Tuning a minibinder against an IstB-like ATP-binding protein

The target is an IstB-like ATP-binding domain-containing protein from Actinomycetes, possibly one domain of it: MHTERADKLFKRLRGARLDATYEDEMRKLHRVELLIIDDLALHRLEATETSDFYELIVERHRTASTIITSNREPPEILTMMADPLLAQSAMDRLQSAAYELVVEGESYRQRQKPRPANPAHTNPSD

The starting design is a 64-residue minibinder: SDEIKKLAIKEAIRIYKKAIKDGPYYIFISYHDDEYEYSYTIYIPGPGDEEPYVYKRVRKKENN

Co-folded model of the target and the binder:
């Protein structure tokens, strides 16, 4: 498990590019079983930071577990990134926005409602 | 993989407890098992009348 604030992570990767250790640092991040990035998009992301975030999400998609936190809702996170297409692609993977099997969310207080109808198992919310 | 799921849940609870005083906050969780990808989007409001929500998505993994 590795936990790091987004700003610190991007600064460290920027330093790794200057030290010619970028590929080694990225490889370590891809191998971490649980990566936690705190406070994504607290500040606007530059083009390099957006690309680094995209690469982390894409390479970890389906192979490792990731937690991202932000004080911004998803549409606003996209506006904070330098490349909207890369940003959208990363967030789609992070949120599993593919439409093959989608389970509707419920509010925390609404989980008193007994359910969703789908016993095959997606549990829409708990 | 069960250990990673448990660890992710434990860390999400830790983040939730920290965020509840300072919200609003969003937590995006991505994990998987042998058959499925799971994602959670958790909204934690700040102090006030808003309710938190959890939105869960499940996608079957491709066998490629």

The site centers on a target strand whose Thr66, Ile68 and Ser70 pair, backbone to backbone, with the binder's first strand. The binder's helix lies against target Met1, Leu34 and Ile36, while its second and third strands reach the loops carrying target Arg62 and Gln95.

Every structure and outcome here reflects how a prediction model sees the interface, and none is a laboratory measurement. Each candidate makes replacements in the working design, the best binder so far.

1. H32S/Y55R outperforms the starting design in silico. On the first strand, His32 rests against target Arg62, Thr63 and Ala64, whereas the smaller Ser32 hydrogen-bonds to the Arg62 backbone. Position 55, on the third strand, makes no steady contact as either residue. The binder shifts, perhaps because serine lets it settle differently, though neither replacement is tested alone. Both are carried forward.

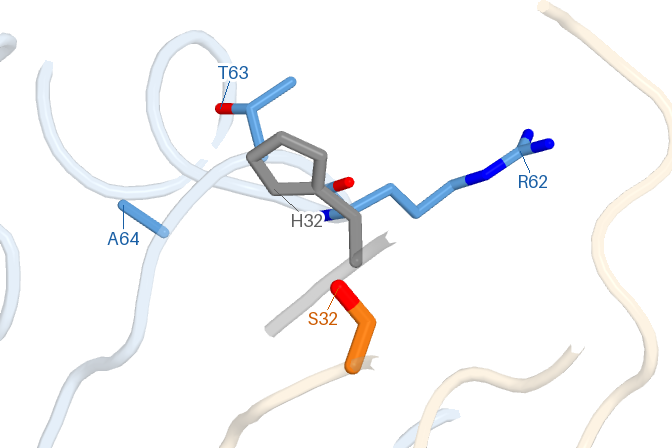
H32S beside target Arg62, Thr63 and Ala64, with the old side chain gray, the new one orange and target residues blue. Dashes in these pictures mark polar contacts in a single prediction; only those that persist from model to model count as bonds in the text.

2. With A8M/A12L, both in the helix, predicted affinity increases. Ala8 only grazes target Leu34 and Ile67, while Met8 packs against both. Leu12, like the alanine before it, just brushes Ile67. A longer nonpolar side chain at position 8 plausibly covers this hydrophobic patch better, although the gain belongs to the pair. This becomes the working design.

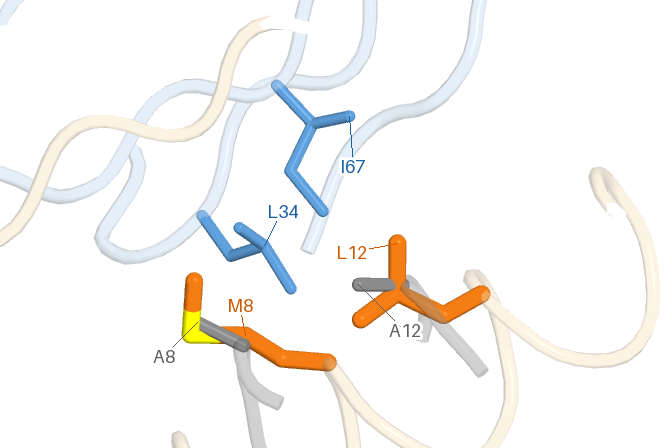
A8M/A12L with target Leu34 and Ile67.

3. L7W/S39H leaves predicted affinity about the same. Helix position 7 touches target Met1 either way. On the second strand, Ser39 hydrogen-bonds to target Ser96 and the Gln95 backbone, while His39 bonds to the backbone of target Arg93 and Leu94. One set of polar contacts seems to substitute for another, and the working design stands.

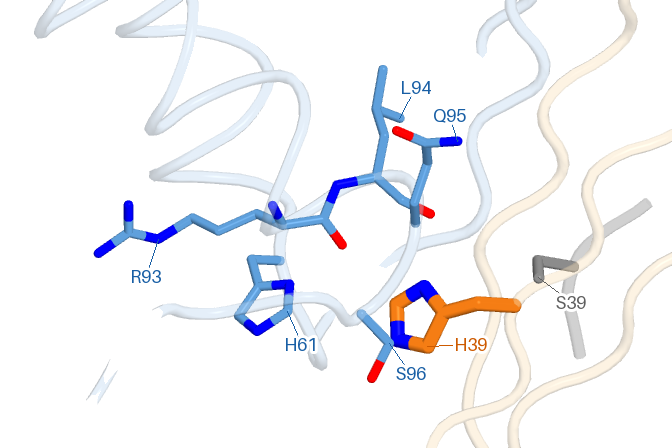
S39H with target Arg93, Leu94, Gln95 and Ser96.

4. E37K/K56I is predicted to be harmful. Glu37, on the second strand, forms a salt bridge with target Arg62; Lys37 loses it and turns to target His61 and the Arg93 backbone. Third-strand position 56 has little contact to lose. Reversing a charge beside an arginine is the likelier cost, and the pair is dropped.

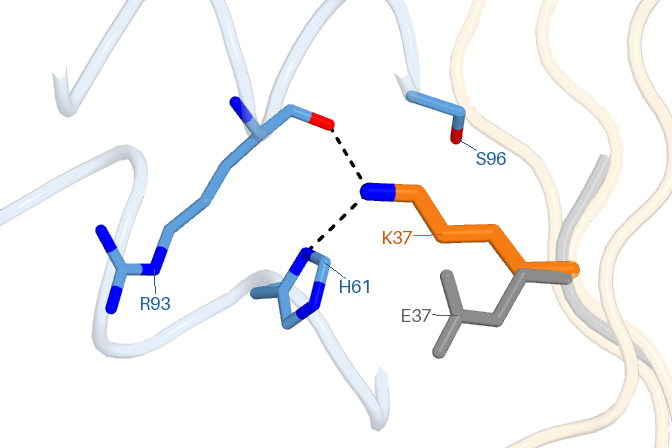
E37K with target His61, Arg93 and Ser96, the old binder overlaid on the new pose.

5. F28K/S32Y underperforms by a wide margin in silico. In the working design's first strand, Phe28 sits among target Ile68, Pro74, Ile77, Met91 and Leu94. The candidate cannot be placed reliably, so its contacts are unknown. Burying a charge in that hydrophobic pocket is probably costly, and tyrosine may also crowd the target's Arg62 loop. Neither is kept.

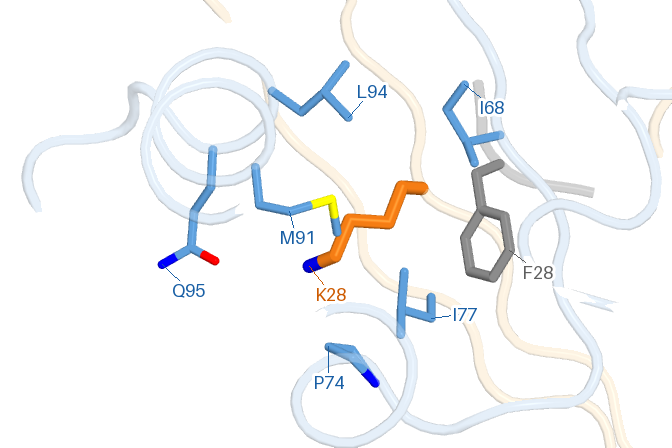
F28K with target Ile68, Pro74, Ile77, Met91 and Leu94.

6. For Y16W/S39I, predicted affinity decreases. Helix position 16 has no lasting target contact before or after. Ile39 leans on target Ser96, but serine's hydrogen bonds are gone and the binder shifts. A branched, nonpolar side chain may suit this loop's polar groups poorly. The working design stays.

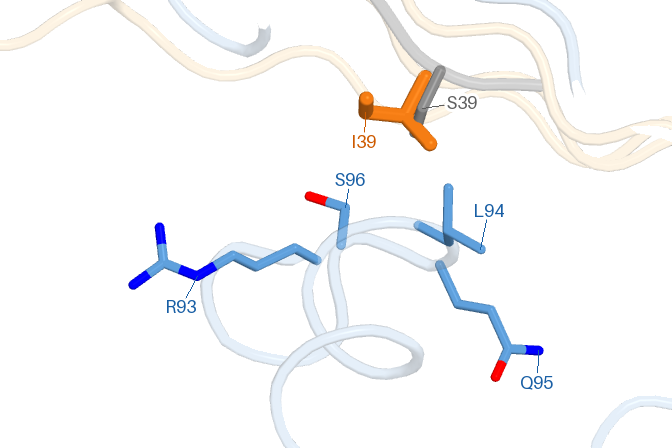
S39I with target Arg93 through Ser96, the old binder overlaid on the new pose.

7. S30T/S39N is predicted to be harmless, but no help. Thr30 preserves the first strand's pairing with target Thr66, adds a hydrogen bond to that backbone and touches target Leu94. Asn39 trades serine's hydrogen bonds for ones to the backbone of target Arg93 and Leu94, as histidine does. These polar exchanges appear roughly equivalent and are not adopted.

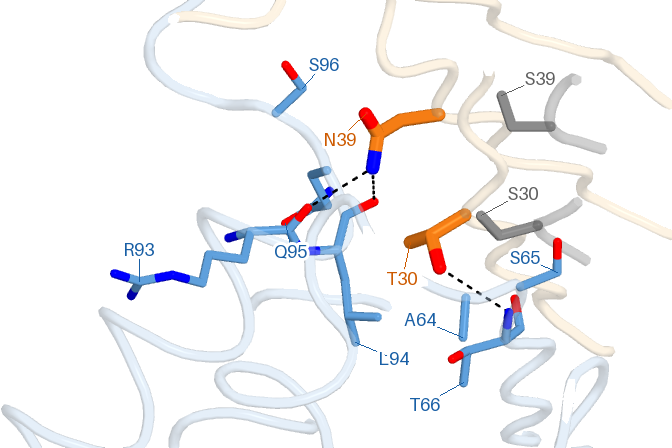
S30T/S39N with target Thr66 and Arg93 through Ser96.

8. K61E/E62K, which swaps charges in the binder's tail, underperforms in silico. Lys61 lies along target Arg62 and hydrogen-bonds to its backbone, while the binder's Glu62 only skims that arginine. After the swap, neither position holds a steady contact. Losing this tether may explain the decline, despite new contacts at binder Ser32. The swap is discarded.

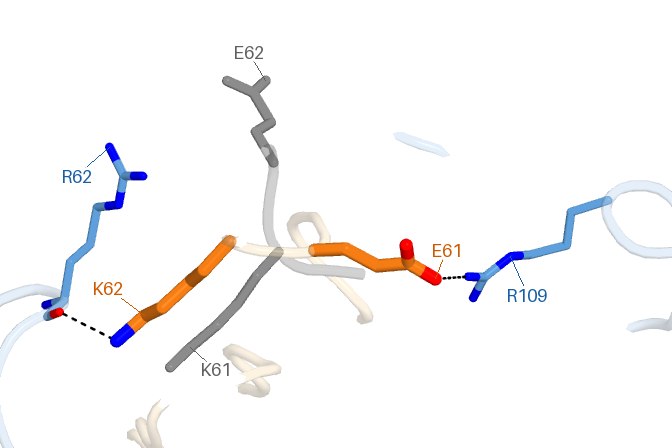
K61E/E62K with target Arg62 and Arg109.

9. R14K/R59Q performs about as well as the working design in silico. Arg14, in the helix, forms a salt bridge with target Asp38 that Lys14 does not maintain. On the third strand, Arg59 hardly reaches target Ala98, whereas Gln59 packs against target Tyr99. Losses and gains may cancel, and nothing is carried forward.

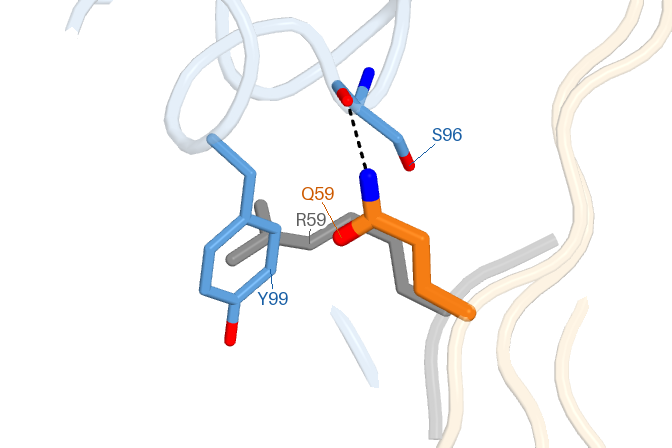
R59Q with target Ser96 and Tyr99, the old binder overlaid on the new pose.

10. With P24R/F28Y, predicted affinity is essentially unchanged. Loop position 24 stays at the fringe, near target Asn71. Tyr28 keeps the strand pairing and most of phenylalanine's packing, giving up target Met91 and Gln95 but hydrogen-bonding to the backbone of target Arg72. The pocket apparently accepts either aromatic ring. The working design is retained.

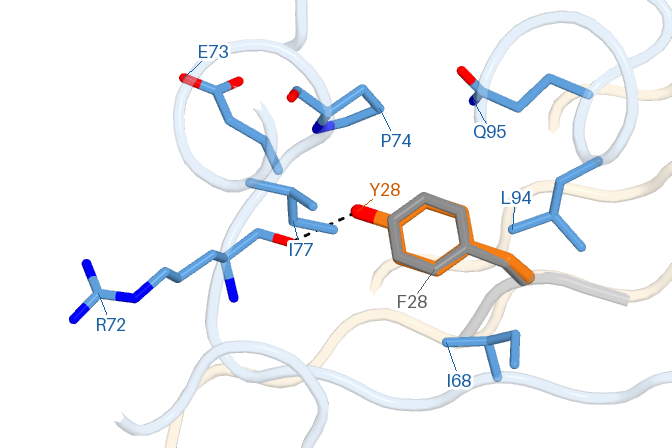
F28Y with target Ile68, Arg72, Pro74 and Ile77, the old binder overlaid on the new pose.

11. I27Y/S32L, on the first strand, is predicted to be very harmful. Tyr27 packs against target Thr69 as isoleucine does. Leu32 exchanges serine's hydrogen bond for packing against target Arg62, Thr63 and Ala64 and a backbone bond to target Ser65. Some packing elsewhere disappears, but the contacts do not explain so large a drop. Bulk at either position may be unwelcome, and both replacements are rejected.

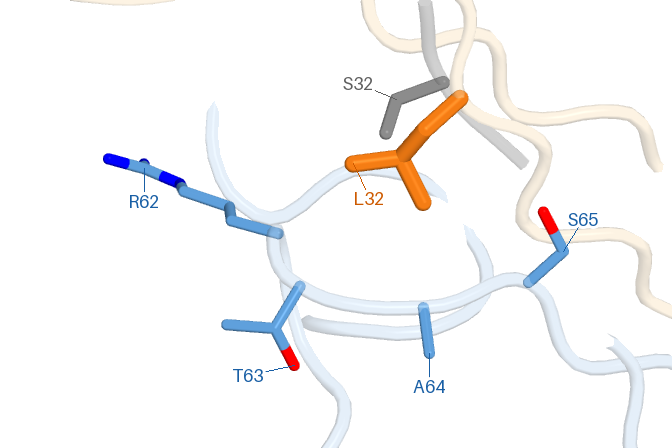
S32L with target Arg62 through Ser65.

12. S30D/S39Q is predicted to be helpful. Asp30 keeps the pairing with target Thr66 and adds a hydrogen bond to target His61, a natural partner for a carboxylate. Gln39 gives up serine's hydrogen bonds and rests against target Leu94. The binder shifts, and its Arg55 and Arg57 gain hydrogen bonds to target Ser96 and Asp92, respectively. The benefit may come from this rearrangement as a whole. Both replacements join the working design.

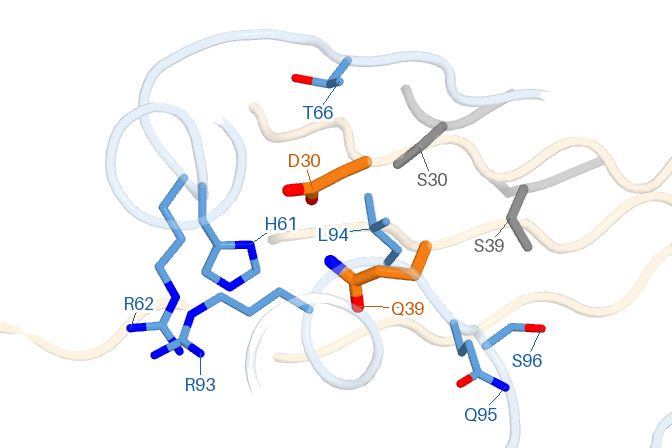
S30D/S39Q with target His61, Thr66, Leu94 and Ser96.

13. With I15H/Y26K, predicted affinity decreases sharply. In the helix, His15 keeps isoleucine's contact with target Thr69 and hydrogen-bonds to it and to target Asp38. On the first strand, Lys26 retains the backbone pairing but trades tyrosine's packing over target Arg72, Glu73 and Pro74 for a salt bridge to Glu73. The new polar contacts seemingly cannot repay the lost nonpolar surface and the hydrogen bonds broken elsewhere. The pair is dropped.

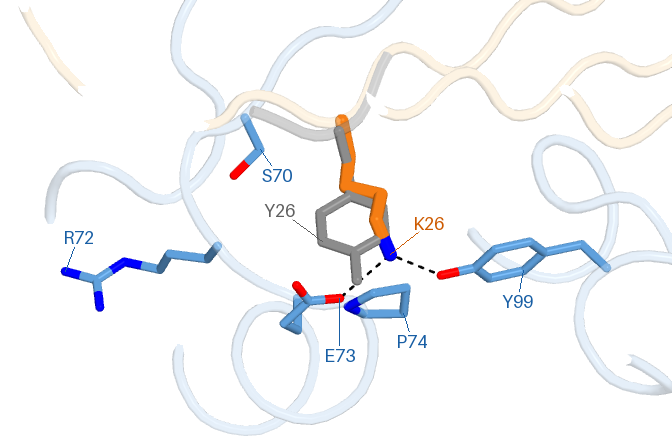
Y26K with target Ser70, Arg72, Glu73 and Pro74, the old binder overlaid on the new pose.

14. Y25A/D30L underperforms the working design in silico. Tyr25, on the first strand, hydrogen-bonds to target Asp39 and lies against target Ser70 and Asn71; alanine scarcely reaches Ser70. Leu30 packs against target Ile57, Thr66 and Leu94 but forfeits the His61 bond. Either loss could outweigh the added hydrophobic contact, and neither replacement is kept.

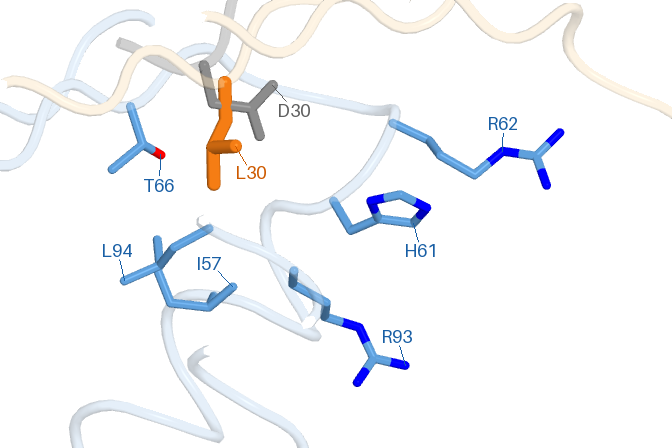
D30L with target Ile57, His61, Thr66 and Leu94.

15. D30Q/R55W lowers predicted affinity. Gln30 maintains the strand pairing without aspartate's bond to target His61. Trp55 only brushes target Ser96, where Arg55 has a backbone hydrogen bond. Losing the His61 bond again accompanies a decline, which suggests that it matters, though the second replacement clouds the inference. The working design stands.

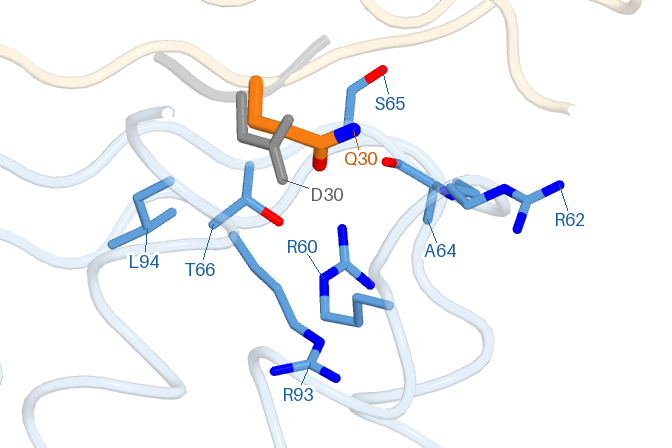
D30Q with target Arg62, Thr66, Arg93 and Leu94.

16. E11S/Y40N is predicted to be harmful. Glu11 stretches from the helix across target Met1 and Ile36, which the short Ser11 hardly reaches. On the second strand, Asn40 loses tyrosine's faint contact with target Leu94 and Ser96. The binder shifts, and its Glu37, Arg55 and Arg57 lose hydrogen bonds, so the larger side chains may help hold it in position. The pair is set aside.

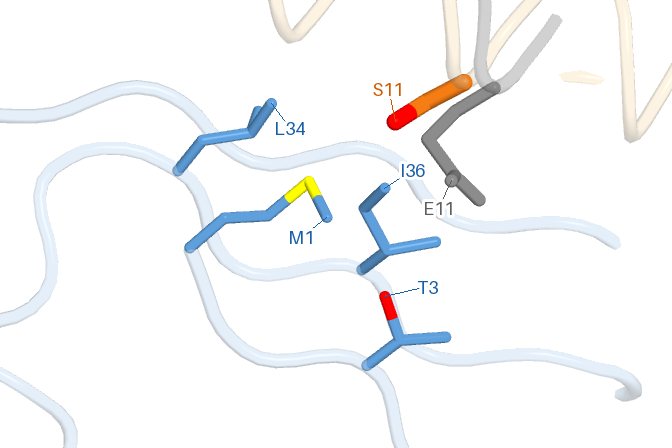
E11S with target Met1, Thr3, Leu34 and Ile36.

The best design overall is candidate 12, which carries A8M/A12L/S30D/H32S/S39Q/Y55R. It far outperforms the starting design in silico, and its interface is predicted with confidence.

Its sequence is: SDEIKKLMIKELIRIYKKAIKDGPYYIFIDYSDDEYEYQYTIYIPGPGDEEPYVRKRVRKKENN

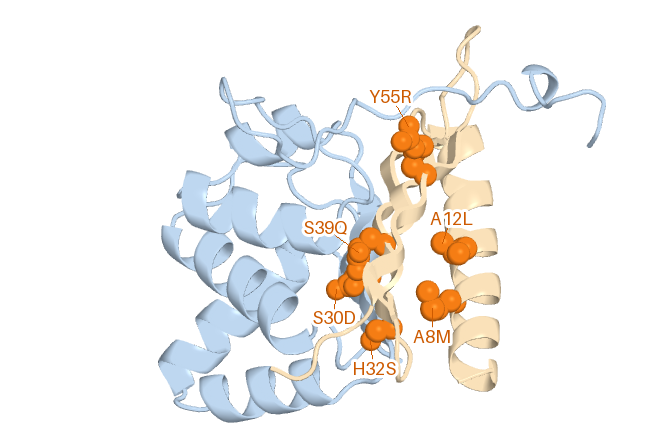
The final complex, with the target pale blue, the binder pale orange and side chains that differ from the start as orange spheres.

The predictions favor a binder that pairs a strand with target Thr66, Ile68 and Ser70 and presents aromatic rings along it: Phe or Tyr at position 28 in the hydrophobic pocket, Tyr26 over target Pro74, and Tyr25 toward target Asp39. Farther along, they favor Asp30 facing target His61 and a small Ser32, with Glu37 and Lys61 holding target Arg62. On the helix, they favor the Met8 and Leu12 pair, a long side chain at 11 and a nonpolar one at 15. Position 39 accepts several polar side chains, with Gln in the best design, where Arg55 and Arg57 engage the target around Ser96.

Because replacements come in pairs, these preferences remain inferences. The predictions argue against lysine at binder positions 26 and 28, bulk at 32, isoleucine at 39, shortening 11 or 25, and reversing the charge at 37 or 61.